# Editing a nanobody against endoribonuclease YbeY

The nanobody covered a mostly helical surface of bacterial endoribonuclease YbeY, where aromatic and aliphatic side chains lay among acidic and polar ones, with loops completing the site. All structures and outcomes described here came from computation, and none was measured.

Target sequence: MISLSINYKVKMPLIFGGFLKKISKVTSTKLKVKKEMDVSLVFVGEMRMKKLNAIYRGQDEVTDVLSFGEVNEIVICFKQAKRQATSSDTSIKQEVGFLFSHGLLHLLGYTHNTGSKYKKMIGLQEDILKKSLKS

Starting nanobody: QVQLVESGGGLVQAGGSLRLSCAASGSGIRYYSMGWYRQAPGKQRELVAAIGYGGGTIYADSVKGRFTLSRDNAKNTVYLQMNSLKPEDTAVYYCNVFKYRQYWGQGTQVTVSS

Predicted starting complex, target first:
């Protein structure tokens, strides 16, 4: 069972918490997560994301999401997610949900570095997002 | 509503080359990944290659070193360069793009004669 804690280090609409917790619940059910798993999601600004990406990935640039398996933490740059949603003419909710579900699957040990792992991860992301967006 | 326009299939002799392309609709849409699957008669659809927005690629083991995938993010177009083609590469090739859900092309036939 996945327990989600969300921390907002930037100003942003606070309307995503319920949706993000639903993603965690749907993911836990679909993957039959039996261990208690405490996941931290942190929304950060561009400066903090750039620093984290430089330290942990060697890339001196803003990225959209980072996952830290050692501490079960997912970090999302909200401003980057907003730009990506705007440039794609899609909702911020879908983009934030996508980035979180992607990071969450990485924490659970899903990867996309082989063909079979890629196919499985993409199918899981699609199904989780579909179920979580249902009213 | 994602439309995928596939091209570049056809008949080729073993050892030959083909280049597949697939243009996805939606100027400015950021597709998380784009790529190709294939399905030979009587077999399940399998991943051939996929490429992420940032350029990271994966390939099926059977095509590594022979196929090269690239994407043009401005055009939302993915290209599969297929070299050293073998008869076992004969299949219908399907473009696949992922943006919150998967979208599939209609398929293009690739036939490799011995």

Residues are numbered sequentially along each chain, not by an antibody scheme. The starting nanobody was the first running best.

## I58H + Q102R

Pairing I58H in CDR2 with Q102R in CDR3 gave a variant that ranked far worse. Binder Ile58 had packed against target Asn113 and Tyr118, while binder Gln102 had touched target Ile122 and hydrogen-bonded to target Glu126. The variant could not be placed reliably, so its contacts were unknown, and neither edit could be blamed alone.

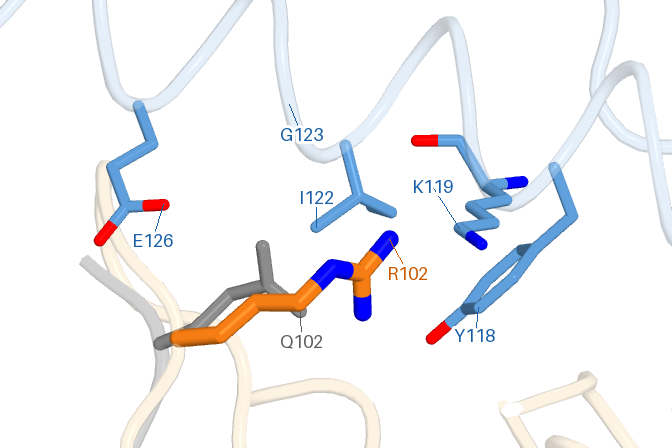
Q102R is overlaid on the earlier pose near target Ile122 and Glu126, with the old side chain gray, the new one orange and target residues blue. These views use one predicted model apiece and draw its polar contacts as dashes; the text goes by what most predictions agree on, which may be fewer bonds.

## Y100S

The CDR3 edit Y100S was predicted to bind far more weakly. The tyrosine had hydrogen-bonded to target Thr90 and Glu95 and also lain against target Gln94 and Phe98. No dependable pose emerged with serine, which kept a hydroxyl but probably lacked the reach and surface to replace the ring.

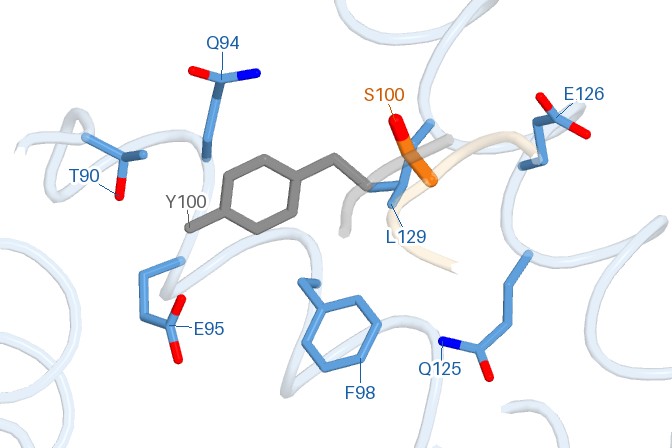
Y100S is overlaid on the earlier pose beside target Thr90, Gln94, Glu95 and Phe98.

## K99H

With K99H in CDR3, the design ranked far worse. The lysine had formed a salt bridge with target Glu95. Shorter, mostly neutral histidine may have suited this polar edge less well, although the variant's placement was too uncertain to tell.

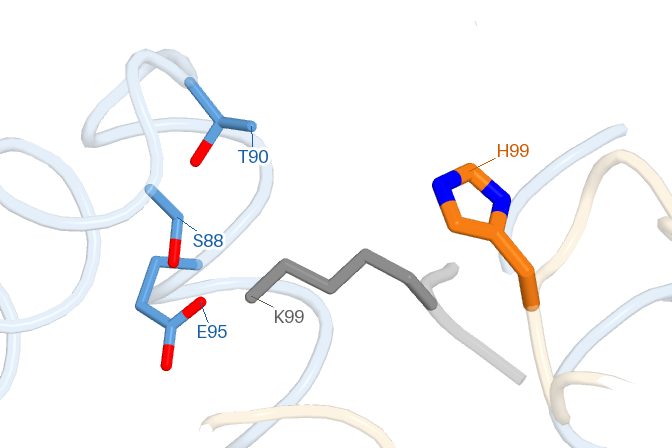
K99H is overlaid on the earlier pose near target Ser88, Thr90 and Glu95.

## M34S

M34S in CDR1 ranked better and became the running best. The methionine had made no steady target contact, and serine only grazed target Tyr118, but the pose shifted. Binder Ser27 gained a hydrogen bond to the backbone of target Ser88, and binder Tyr31 settled against target Gln84 and Ser87. Meanwhile, binder Ile29 left target Ser88, and binder Arg30 lost its salt bridge to target Asp64 and its packing against target Gln84. The benefit was probably indirect, with the smaller residue letting CDR1 sit differently.

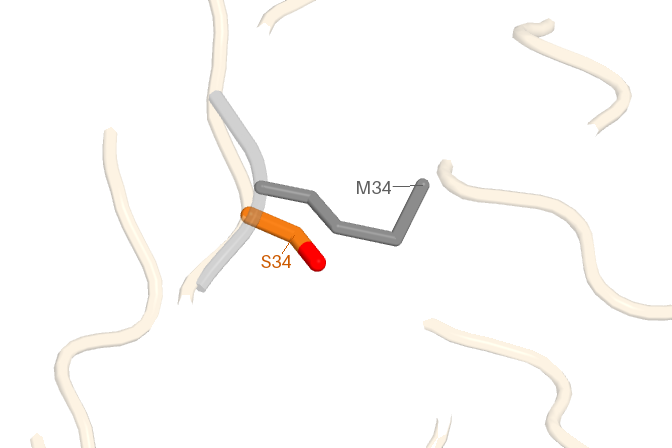
M34S is shown with no target residue close enough to be drawn.

## I58L

I58L in CDR2 left the ranking about the same and was not kept. In the shifted pose, isoleucine had touched target His112, Asn113, Thr114 and Tyr118. Leucine retained Thr114 and Tyr118, which was apparently sufficient.

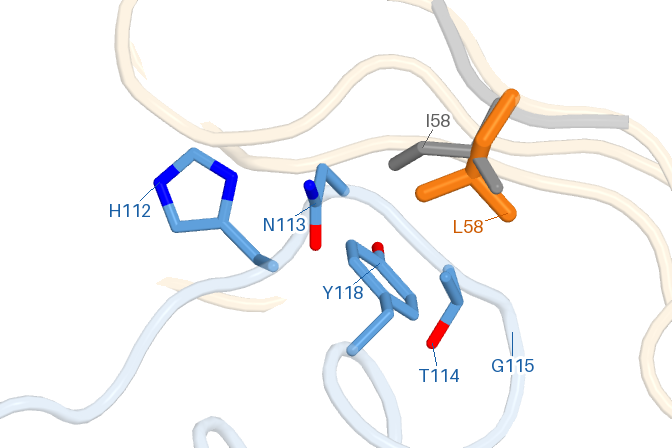
I58L is shown beside target His112, Asn113, Thr114 and Tyr118.

## Q102Y

The CDR3 variant Q102Y was predicted to bind more weakly. Tyrosine still packed against target Ile122 and Glu126, but exchanged glutamine's hydrogen bonds to Glu126 for one to the backbone of target Gly123. That may have been a poor trade, although contacts also changed around target Ser88 and binder Tyr37 parted from target Lys119.

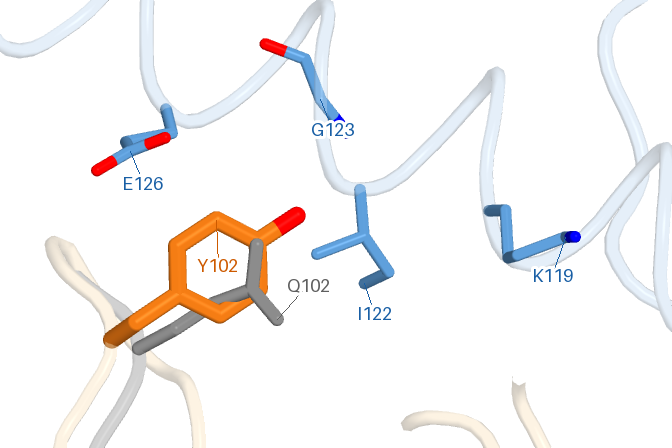
Q102Y is shown with target Lys119, Ile122, Gly123 and Glu126.

## G52P + Y53H

Together, the CDR2 edits G52P + Y53H were predicted to bind more tightly, and both joined M34S in the running best. Proline packed against target His112 and Tyr118, which glycine had only brushed. Histidine preserved the tyrosine's hydrogen bond to target Asp64 and its packing against target Phe98 and His102, but gave up contacts with target Gln84, Leu99 and His112. Proline may have filled space and stiffened the loop, but neither edit was tested alone.

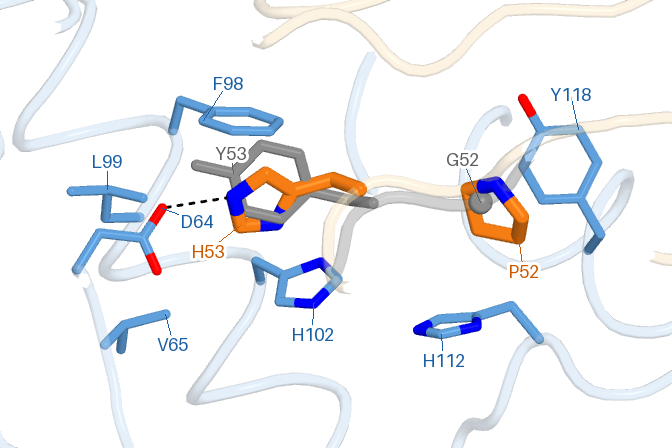
G52P + Y53H is shown among target Asp64, Phe98, His102, His112 and Tyr118.

## H53E

H53E in CDR2 ranked worse. Histidine's hydrogen bond to target Asp64 and its packing against target Phe98 and His102 disappeared, and glutamate put a negative charge close to that aspartate. Repulsion and the missing ring plausibly both contributed.

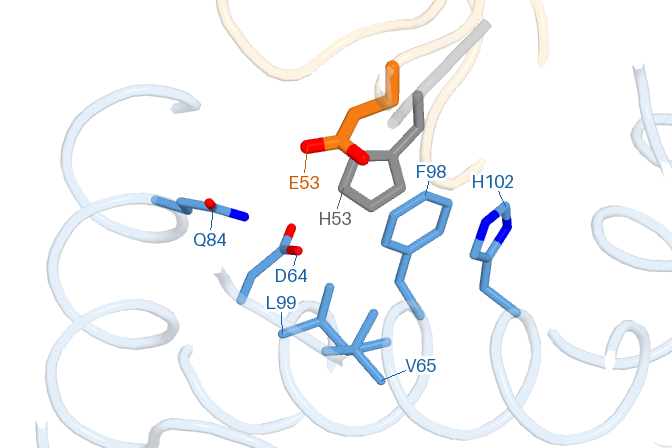
H53E is shown near target Asp64, Phe98 and His102.

## S33P

Tighter binding was predicted for S33P in CDR1, which was carried forward into the running best. Serine had rested against target Tyr118, and proline reached target Ile122 as well, suggesting that its nonpolar ring suited this patch. Next door, binder Tyr32 gained hydrogen bonds to target Ser88 and Glu95. The improvement came despite some losses, including the salt bridge from binder Lys99 to target Glu95.

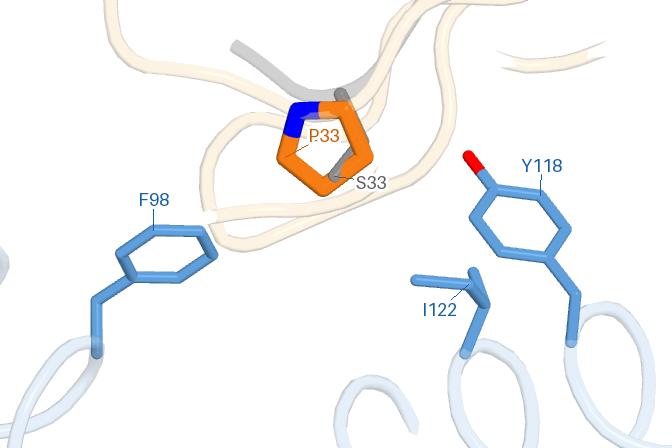
S33P is shown with target Phe98, Tyr118 and Ile122.

## I58V

I58V in CDR2 made little difference to the ranking, so isoleucine stayed. Valine maintained the packing against target Asn113 and Tyr118 and added target Thr114. As with leucine, one aliphatic side chain seemed able to stand in for another.

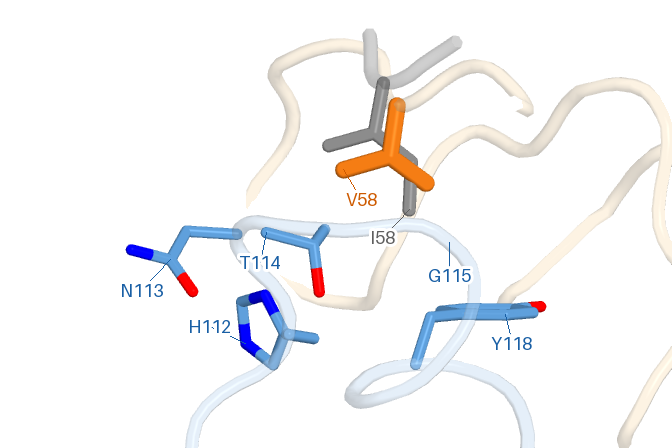
I58V is shown beside target Asn113, Thr114 and Tyr118.

## G54R + Y100R

The variant carrying G54R in CDR2 and Y100R in CDR3 ranked worse. Where glycine had made no lasting contact, binder Arg54 hydrogen-bonded to target Thr63, Val65 and His112, but also approached the like charge of target Arg57. Binder Tyr100 had by then touched only target Gln94, and arginine added target Leu129 and Leu133. Repulsion, or a charge placed beside leucines, may have outweighed the new contacts, but the edits' effects could not be separated.

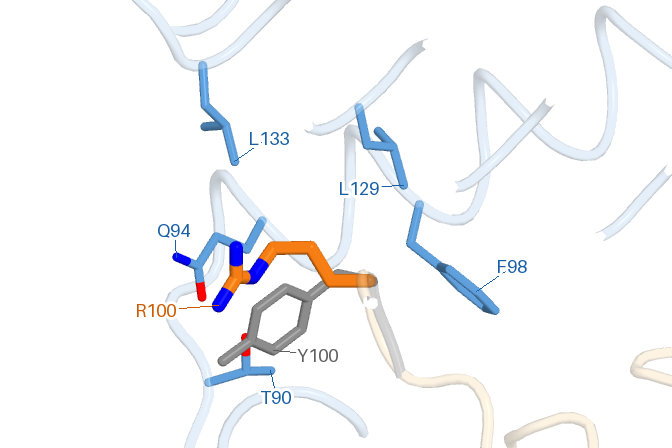
Y100R is shown near target Gln94, Leu129 and Leu133.

## F98I

F98I in CDR3 was predicted to bind far more weakly. The binder's phenylalanine had spanned target Phe98, Ile122, Gln125 and Glu126, whereas isoleucine reached only Ile122. The binder's framework also lost contacts with target Tyr118 and Lys119. Hydrophobicity alone apparently could not replace the broad, flat ring.

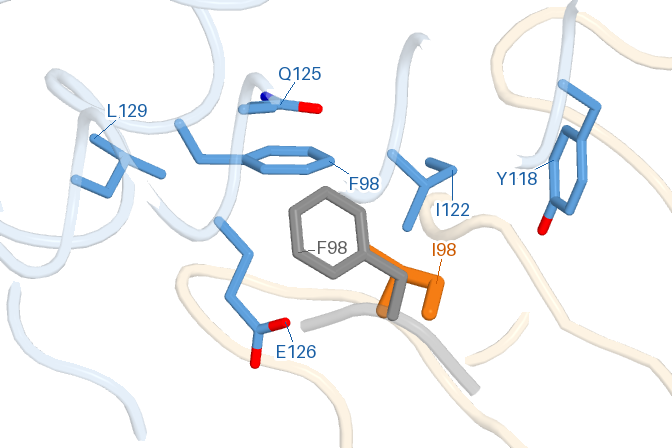
Binder edit F98I is shown among target Phe98, Ile122, Gln125 and Glu126.

## F98P

F98P ranked far worse, and no trustworthy pose was found. Proline probably could not cover the target surface from Phe98 to Glu126 as the aromatic ring had, and it may also have distorted the CDR3 backbone.

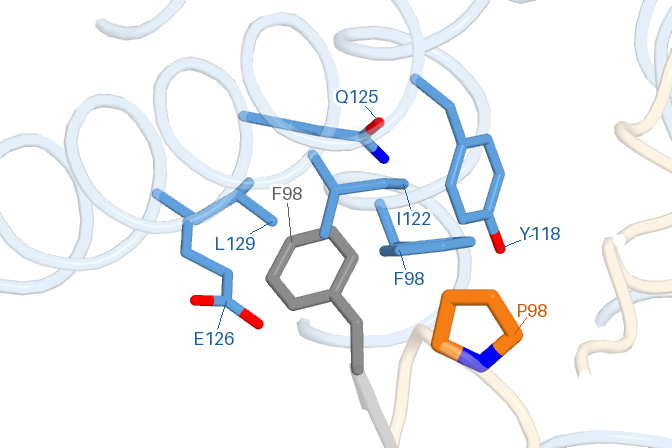
Binder edit F98P is shown with target Phe98, Ile122, Gln125 and Glu126.

## F98Y

Far weaker binding was predicted for F98Y. Tyrosine retained all of phenylalanine's packing partners and added a hydrogen bond to the backbone of target Glu126, while binder Tyr100 regained target Thr90 and Glu95. These contacts did not explain the loss, though a cost for burying the hydroxyl was one possibility.

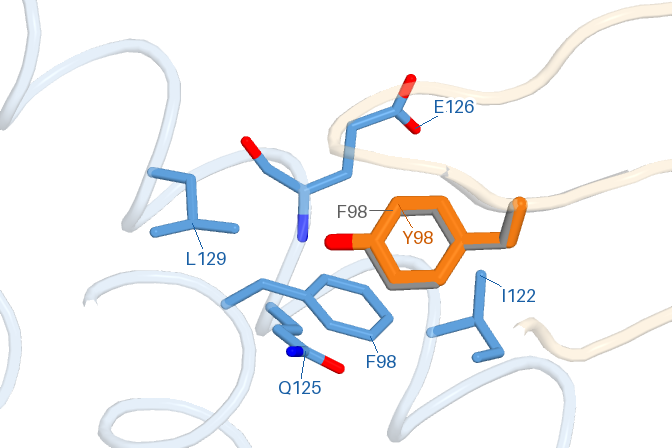
Binder edit F98Y is shown beside target Phe98, Ile122, Gln125 and Glu126.

## S27H + F98R

Combining S27H in CDR1 with F98R in CDR3 gave a far worse ranking. Binder Ser27 had rested against target Ser88, and binder Phe98 against the patch around target Ile122, but the variant's pose was unresolved. A charge probably suited that patch poorly, although the histidine may also have contributed.

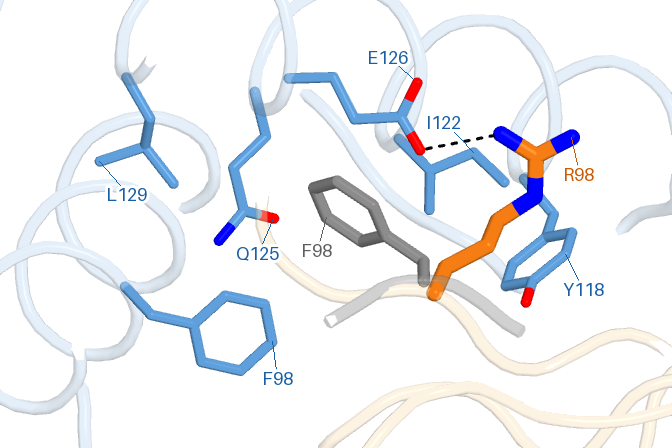
Binder edit F98R is shown near target Phe98, Ile122, Gln125 and Glu126.

## S33P + M34S + G52P + Y53H

The best design overall carried S33P + M34S + G52P + Y53H. It ranked far better than the starting nanobody, and its interface was predicted with confidence.

Final nanobody: QVQLVESGGGLVQAGGSLRLSCAASGSGIRYYPSGWYRQAPGKQRELVAAIPHGGGTIYADSVKGRFTLSRDNAKNTVYLQMNSLKPEDTAVYYCNVFKYRQYWGQGTQVTVSS

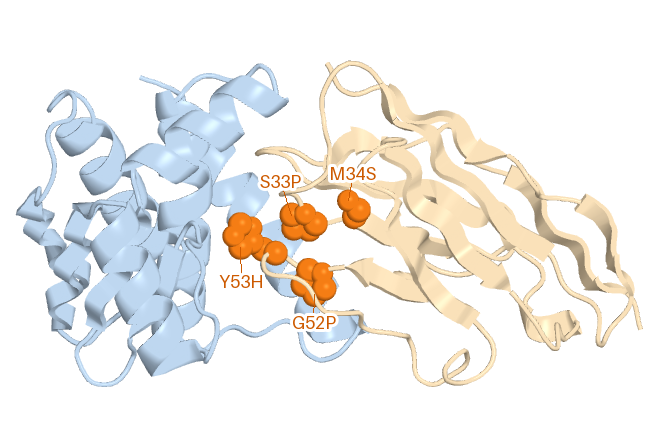
The final complex is shown with the target pale blue, the binder pale orange and the side chains changed from the start as orange spheres.

## What this surface wants from a binder

The predictions most clearly favored phenylalanine at binder position 98, against target Phe98, Ile122, Gln125 and Glu126. Isoleucine, proline and even tyrosine all ranked far worse. Elsewhere in CDR3, they favored Gln102, hydrogen-bonded to target Glu126, over tyrosine. In the starting design they also preferred binder Tyr100 to serine and Lys99 to histidine, although the lysine's salt bridge was later dispensable.

Around target Tyr118, the predictions favored compact nonpolar side chains: proline at binder position 33, proline at 52 (tested only alongside His53), and isoleucine, leucine or valine at 58. Serine was preferred to methionine at binder position 34, probably through its effect on the pose, and histidine at 53 supplied a hydrogen-bonding ring beside target Asp64.

The predictions disfavored an acid next to target Asp64 and, less certainly, arginine near target Arg57 or Leu129 and Leu133. Extra contacts alone were a poor guide, since variants that gained hydrogen bonds could still rank worse.